The target was flavin reductase from Propionibacteriaceae: MTIHDEHPFATPEPDRDPLRRLRGRLAAPVTVWTTGSGAGREGWTVSSMLIADGAAPGASGRPAEVLGLLDEESELVDALRRTGTVSVNLLPAGQEPLAEAFARTMPAPGGPFRMGEWRDTEWGPRLAGVPWLGARVIGEPTYAGWALLVRAAIEQLDVAGAEPAIHLRGQYLDPSVLSKP

The starting antibody Fv, numbered sequentially along each chain, was: VH: QVHLVQSGSELKKPGASVKVSCKASGYGLTYGSIKWVRQAPGQGLEWMGWILIGPGMPAYAQGFTGRFVFSLDTSVDTAFLEISSLKTEDTGIYYCATKGPVIRGGGSYYISGLTVWGRGTLVTVSS VL: QSVLTQPPSASGTPGQSVNISCSGSSSNIGVNNVYWYQQLPGTAPKLLIYRDSLRPSGVPDRFSGSKSDTSASLAISGLRSEDEADYYCATRDSSLKGRLFGGGTKLTVL

Predicted starting complex, target first:
Amino acid sequence: MTIHDEHPFATPEPDRDPLRRLRGRLAAPVTVWTTGSGAGREGWTVSSMLIADGAAPGASGRPAEVLGLLDEESELVDALRRTGTVSVNLLPAGQEPLAEAFARTMPAPGGPFRMGEWRDTEWGPRLAGVPWLGARVIGEPTYAGWALLVRAAIEQLDVAGAEPAIHLRGQYLDPSVLSKP
Amino acid sequence: QVHLVQSGSELKKPGASVKVSCKASGYGLTYGSIKWVRQAPGQGLEWMGWILIGPGMPAYAQGFTGRFVFSLDTSVDTAFLEISSLKTEDTGIYYCATKGPVIRGGGSYYISGLTVWGRGTLVTVSS
Amino acid sequence: QSVLTQPPSASGTPGQSVNISCSGSSSNIGVNNVYWYQQLPGTAPKLLIYRDSLRPSGVPDRFSGSKSDTSASLAISGLRSEDEADYYCATRDSSLKGRLFGGGTKLTVL
């Protein structure tokens, strides 16, 4: 779920918002977008994202892109304005506390980067053992509804790691429920 | 550098309306939001809400969804707060604020938090 | 509207240290960064601390912020007469999906 994708006026939820109910029925990735390094690190859980096909990292031609809907009020957006680069970390089942900490729905004493093993990269902190990509922000963000649409050109990626989880109807699903090799 | 220049003090009677302006200068506003904050006499700061700069879409804190209207005129980089059907309890100072770049050394950077504030507009409502 | 609780006043003498507390909950301070604003008499607020403990350029290092569990604290060491001001904590509340100010603390320097 994006963090800031609802109408801003207070209404009784969830009984009155069919759009949010519809979005809950869309299977979504569970990712943490990160940027910066050391004390300047920022990260947020992002579920509204896409990958657009394009040239492989380092190849000529129009690069592949990652697109995400970010909350204008998040510290991640503020940090991206400074850094211009982002890591995208795909979280597996069993990492729900990490996803909740970066969504700011579960406390993380000492900050959410104290959870999991992180290595700084030129695109931002990378979580050990998960599929990952590093990307460079393209131009200025634009608005999509209440969110900022950020586009970034993919510069490096690694598909190895634990199988990513799916988020559906407020739950984190393990892909092994698909019962095949 | 971003500066927010607010319109001058207003003296109004109950039932009237007021429109406070907040002009941004020194920085082109392409995205972000203008926050509005109220301070009644002798009281603390109170979030009223904010308006997204791009789409001009306002969001109001609970308690500010009726008589308070935020708007933008991007042709003059100015945000507005309009208060209708003024009541004496609307007396106070109204601030606009935003996240702006912090310029230092050979570059600029953003920090989270409201780094740019207008001086405030005093609105006095009395009979 | 505020669910962030600050003492209404604090005092100290020049050269001493003072702490100003800000009590919140697991839906605000417990999950979100804390900001502190200084409001000198007759002026607009000024950002003093961001992201719990960081200082913007130009803020002296005698101002420091910290956070533990659902509470935050602003410490002012080497107190000076110009520190006499109102101090506000602020944070986002994830369950209200909105912003909060504490009630403010009037610091008097004697």

All structures and binding outcomes described here were predicted by computation rather than measured.

## Heavy-chain Y31W

The first mutant enlarged heavy-chain Y31 in CDR-H1, which lay against target R81, P141, Y143 and L148 and hydrogen-bonded to R81. Relative to the starting design, Y31W made the Fv a better predicted binder, and it was kept. Tryptophan retained those neighbours, reached target V77 and hydrogen-bonded to target E140, while heavy-chain S112 gained a hydrogen bond to target D78. The larger ring probably filled this partly hydrophobic site more completely.

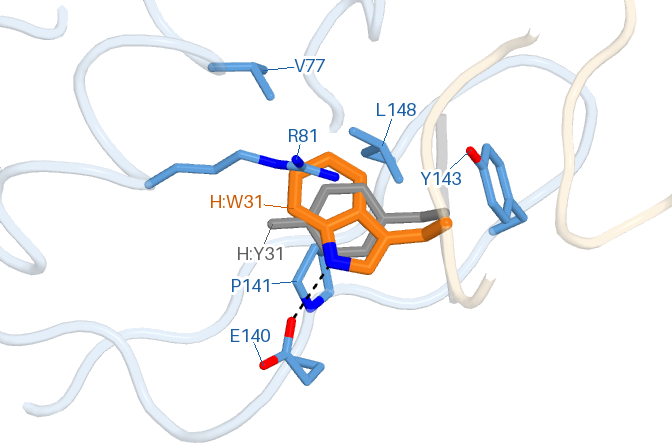
Heavy-chain Y31W beside target V77, R81, E140 and Y143, with the old side chain gray, the new one orange and target residues blue. Each close-up shows one of several predicted models, with close polar atoms joined by dashes; the text follows the consensus of the predictions, so the two can differ.

## Heavy-chain K35I

Isoleucine replaced heavy-chain K35, a CDR-H1 residue salt-bridged to target E73. The K35I form was predicted to grip the target less tightly and was set aside. Isoleucine found no lasting partner, and heavy-chain S33 lost its hydrogen bonds to target E72 and E73. A hydrocarbon side chain presumably left this acidic loop short of a countercharge.

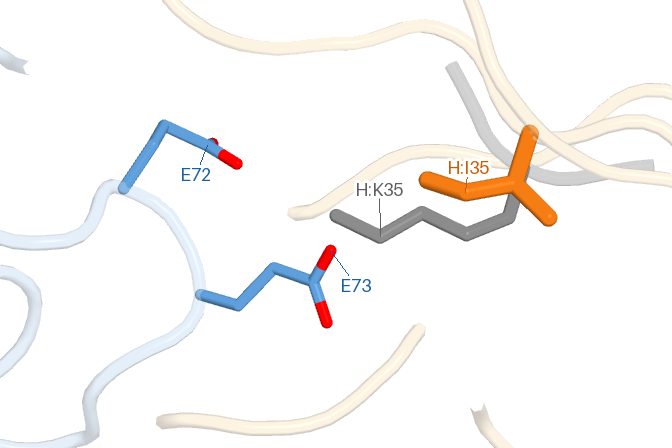
Heavy-chain K35I with target E72 and E73.

## Heavy-chain T30R and W31R

Two arginines entered CDR-H1, where heavy-chain T30 had no stable contact and W31 occupied the site around target V77 and Y143. This variant was a weaker predicted binder than the best design so far and was dropped. Heavy-chain R30 stayed unengaged. R31 formed salt bridges with target E72 and E140, but lost target V77 and L148 and approached the like charge of target R81. Poorer packing and repulsion may have outweighed the new ion pairs, although neither substitution was tested alone.

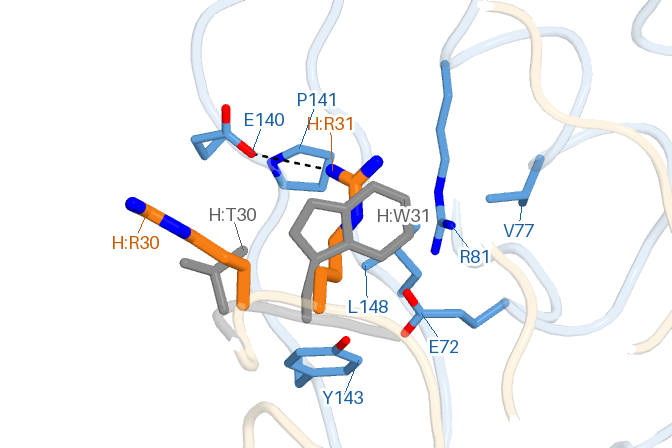
Heavy-chain T30R and W31R with target E72, V77, R81, E140 and L148.

## Heavy-chain I111T and light-chain N33Y

This mutant changed heavy-chain I111 in CDR-H3, which had no regular partner, and light-chain N33 in CDR-L1, which grazed target E75. Relative to the best design so far, the pair made the Fv a better predicted binder, and both were carried forward. Heavy-chain T111 hydrogen-bonded to target E75, while light-chain Y33 rested against target E42 and E75 and hydrogen-bonded to E42. Heavy-chain K35 and K99 also gained salt bridges to target E72. Hydroxyl groups are good donors to carboxylates, so either substitution could have helped.

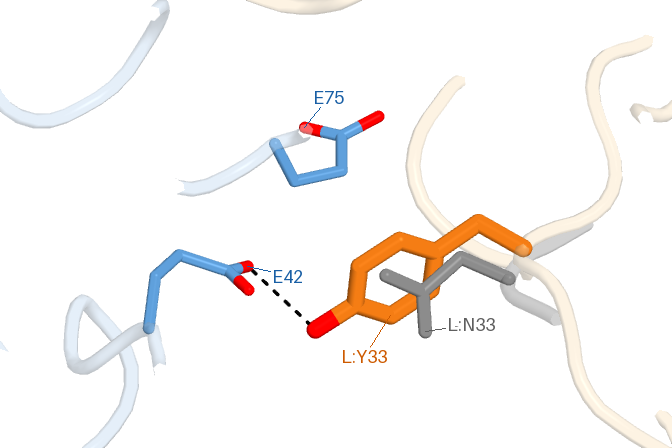
Light-chain N33Y with target E42 and E75.

## Heavy-chain M57R, P101T and G107K

Of these heavy-chain residues, M57 in CDR-H2 leaned on target W146, whereas P101 and G107 in CDR-H3 made no persistent contact. The triple variant was computed to bind more strongly than the best design so far and replaced it. Heavy-chain R57 stayed against target W146, and the other two remained unengaged. Heavy-chain I53 gained a backbone hydrogen bond to target Y143, though heavy-chain T111 lost its bond to target E75. Added positive charge may have suited the acidic site, but the contacts did not single out a cause.

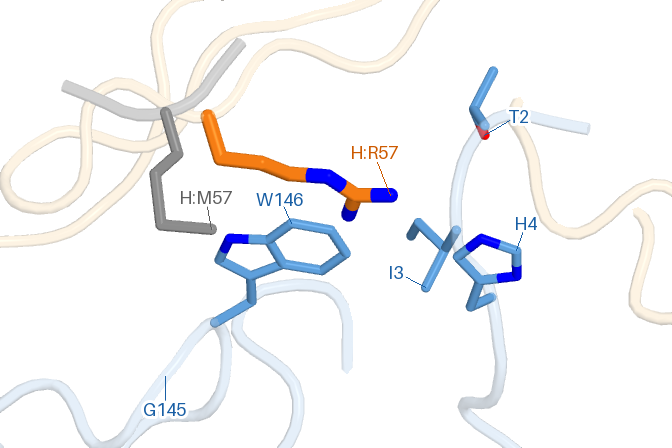
Heavy-chain M57R with target T2, I3, H4, G145 and W146.

## Light-chain S26D and V31I

Both substitutions fell in CDR-L1, where light-chain S26 brushed target P107 and V31 sat against target R104, M106 and P107. This form was modelled as gripping the target less tightly and was not retained. Light-chain D26 settled against target P107, while I31 kept target R104 and P107 but lost M106. These small shifts did not clearly explain the decline.

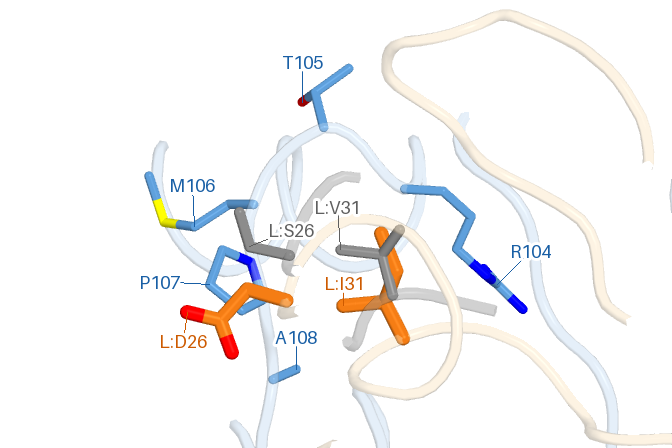
Light-chain S26D and V31I with the target segment from R104 to A108.

## Light-chain Y35V

Valine replaced light-chain Y35 in CDR-L1, which hydrogen-bonded to target E75. The substitution left the Fv a roughly equivalent predicted binder, and the best design so far stood. Valine made no sustained contact, and hydrogen bonds from heavy-chain I53 and S112 also lapsed, while heavy-chain P55 met target W146. The tyrosine's bond appeared dispensable, perhaps because water could satisfy the glutamate instead.

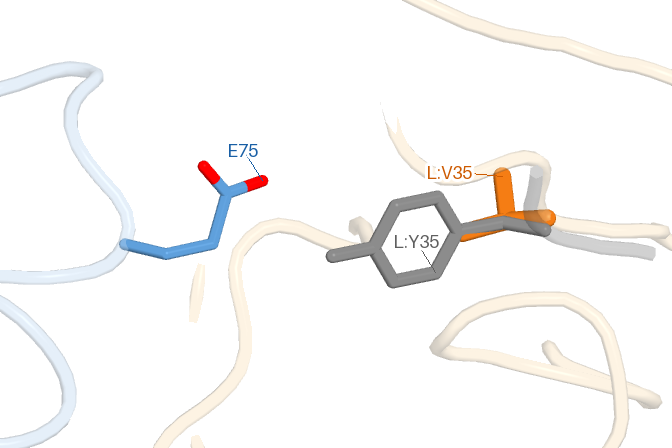
Light-chain Y35V with target E75.

## Heavy-chain Y109F and light-chain S94T

Before these substitutions, heavy-chain Y109 in CDR-H3 lay against target R82, and light-chain S94 in CDR-L3 hydrogen-bonded to the backbone of target R104. The variant was essentially no different from the best design so far in predicted binding and was not adopted. Heavy-chain F109 lost its contact, while light-chain T94 preserved the hydrogen bond and added packing against target R104. Either both effects were small or they cancelled.

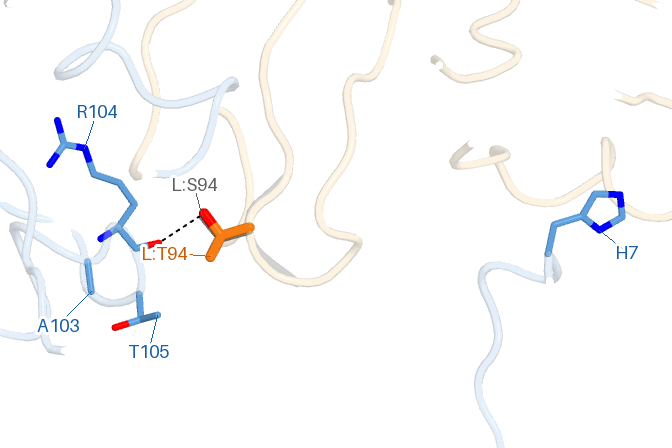
Light-chain S94T with target H7, A103, R104 and T105.

## Heavy-chain R57T and K99R, light-chain L96I

Heavy-chain R57 touched target W146, and light-chain L96 in CDR-L3 had no fixed partner. Heavy-chain K99 in CDR-H3 formed salt bridges with target E72 and D78 and hydrogen-bonded to the E72 backbone. Relative to the best design so far, the three substitutions made the Fv a far poorer predicted binder, and they were discarded. The complex could not be modelled reliably, so new contacts were unknown. Arginine conserved the charge at heavy-chain position 99, but its broader tip may not have fitted. The other substitutions could also have contributed.

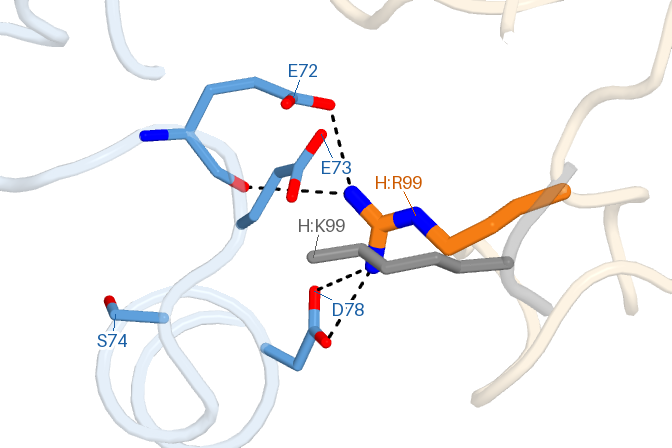
Heavy-chain K99R with target E72, E73, S74 and D78.

## Heavy-chain Y109L and S112D, light-chain Y33F

In CDR-H3, heavy-chain Y109 contacted target R82, and S112 touched target E75 and hydrogen-bonded to target D78. Light-chain Y33 engaged target E42 and E75. The triply substituted form was predicted to grip the target far less tightly and was rejected. Heavy-chain L109 still met target R82, but light-chain F33, lacking the hydroxyl, lost target E42. Heavy-chain D112 placed a negative charge beside target E73, E75 and D78. That repulsion was a likely cause, although it was not isolated.

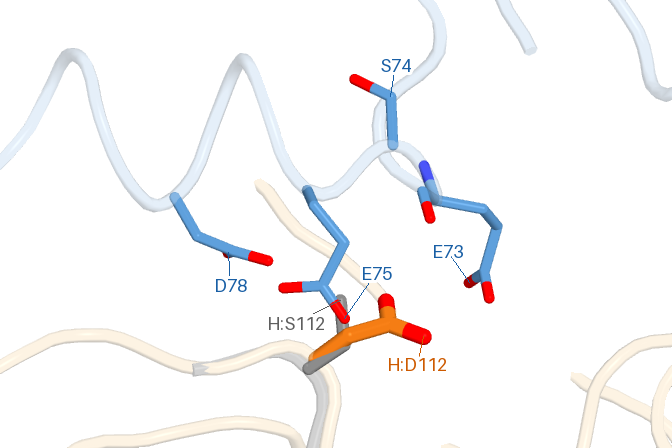
Heavy-chain S112D with target E73, S74, E75 and D78.

## Light-chain V31I and N32D

This CDR-L1 mutant altered light-chain V31, which rested on target R104, M106 and P107, and N32, which only skimmed target R104. It was a weaker predicted binder than the best design so far and was left behind. Light-chain I31 again lost target M106, D32 found no consistent partner, and light-chain S94 lost its hydrogen bond to target R104. Isoleucine may have been too bulky here, but both mutants carrying it also introduced an aspartate, so the cause remained uncertain.

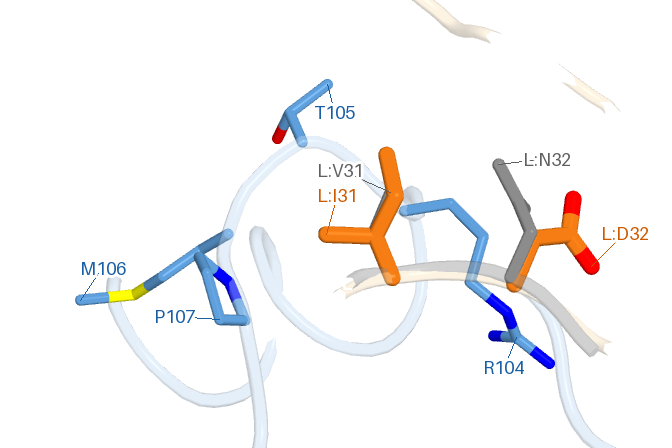
Light-chain V31I and N32D with target R104, T105, M106 and P107.

## Heavy-chain R57Q and light-chain V31A

Glutamine replaced heavy-chain R57 beside target W146, and alanine replaced light-chain V31 against target R104, M106 and P107. Relative to the best design so far, the pair gave an approximately equivalent predicted binder and was not kept. Heavy-chain Q57 still touched target W146. Light-chain A31 retained only target R104, but light-chain S26 reached target P107 and light-chain G30 formed a backbone hydrogen bond with target A108, possibly compensating. Loss of target M106 alone therefore seemed insufficient to explain the V31I results.

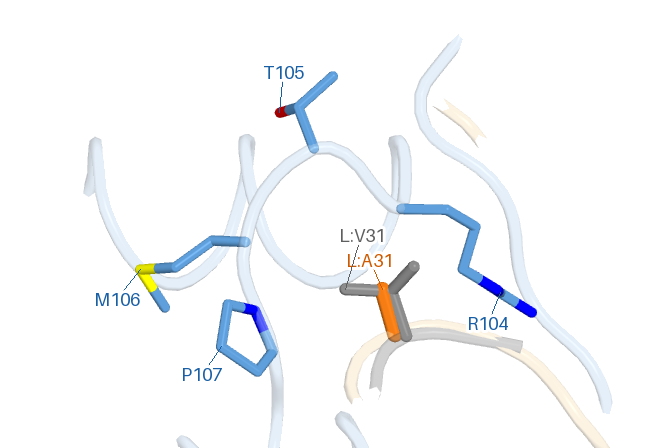
Light-chain V31A with target R104, T105, M106 and P107.

## Light-chain R51H

Histidine replaced light-chain R51 in CDR-L2, which formed a salt bridge with target E42 and hydrogen bonds to the backbone of target A39 and R41. The R51H form was expected to grip the target about as tightly, and arginine stayed. Histidine only grazed target E42 and E75, and light-chain Y35 lost its hydrogen bond. The contacts did not explain why these losses cost so little.

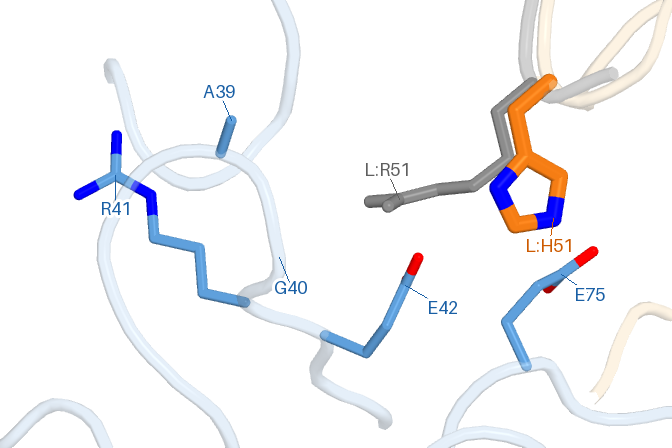
Light-chain R51H with target A39, R41, E42 and E75.

## Heavy-chain K35N, K99Y and Y110I

This mutant replaced heavy-chain K35 and K99, which between them paired with target E72, E73 and D78, and heavy-chain Y110, which covered target D78, R81 and R82. It was a far weaker predicted binder than the best design so far and was abandoned. No dependable bound arrangement emerged. Removing two countercharges from the acidic patch was a plausible cause, though loss of the ring at heavy-chain position 110 may also have mattered.

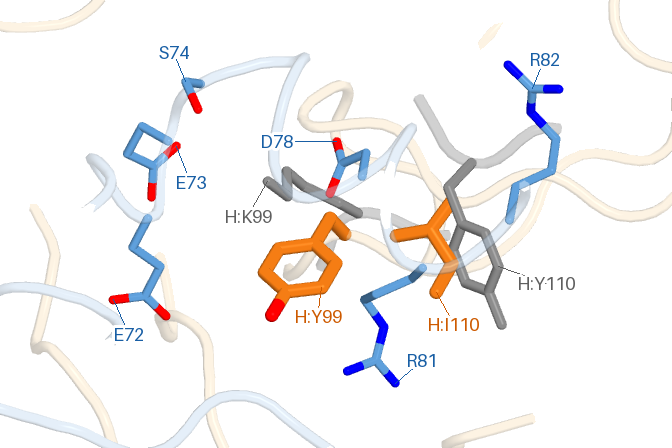
Heavy-chain K99Y and Y110I with target E72, E73, D78, R81 and R82.

## The resulting design

The overall best design carried heavy-chain Y31W, M57R, P101T, G107K and I111T with light-chain N33Y, and was predicted to bind far better than the start, through a confidently modelled interface.

Its sequence was: VH: QVHLVQSGSELKKPGASVKVSCKASGYGLTWGSIKWVRQAPGQGLEWMGWILIGPGRPAYAQGFTGRFVFSLDTSVDTAFLEISSLKTEDTGIYYCATKGTVIRGGKSYYTSGLTVWGRGTLVTVSS VL: QSVLTQPPSASGTPGQSVNISCSGSSSNIGVNYVYWYQQLPGTAPKLLIYRDSLRPSGVPDRFSGSKSDTSASLAISGLRSEDEADYYCATRDSSLKGRLFGGGTKLTVL

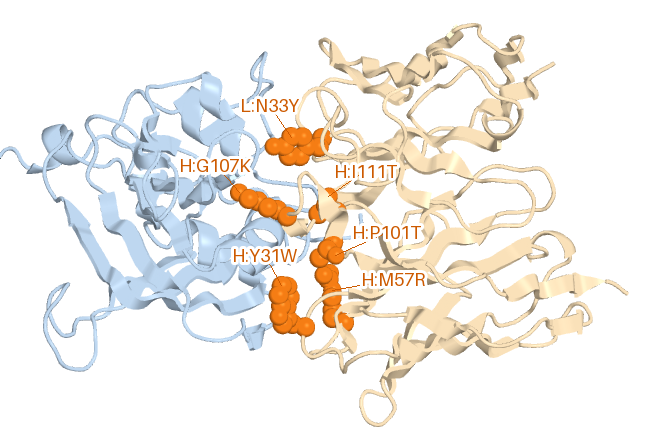
The whole final complex, with the target pale blue, the binder pale orange and side chains that differ from the start as orange spheres.

The predictions favored a large aromatic side chain at heavy-chain position 31, where tryptophan spanned target V77, P141, Y143 and L148 and bonded to target E140. Opposite target E72, E73 and D78, they favored lysines at heavy-chain positions 35 and 99 and a neutral hydrogen-bond donor at 112. Light-chain Y33 appeared to suit target E42 and E75, and heavy-chain Y110 the target helix around R81. Among these preferences, only heavy-chain W31 and K35 were supported by single substitutions.

Light-chain Y35 and R51 could each be replaced with little predicted cost, despite their polar contacts. The predictions argued against removing the paired lysines, placing an acid at heavy-chain position 112 or, more tentatively, putting arginine at heavy-chain position 31 or enlarging light-chain V31.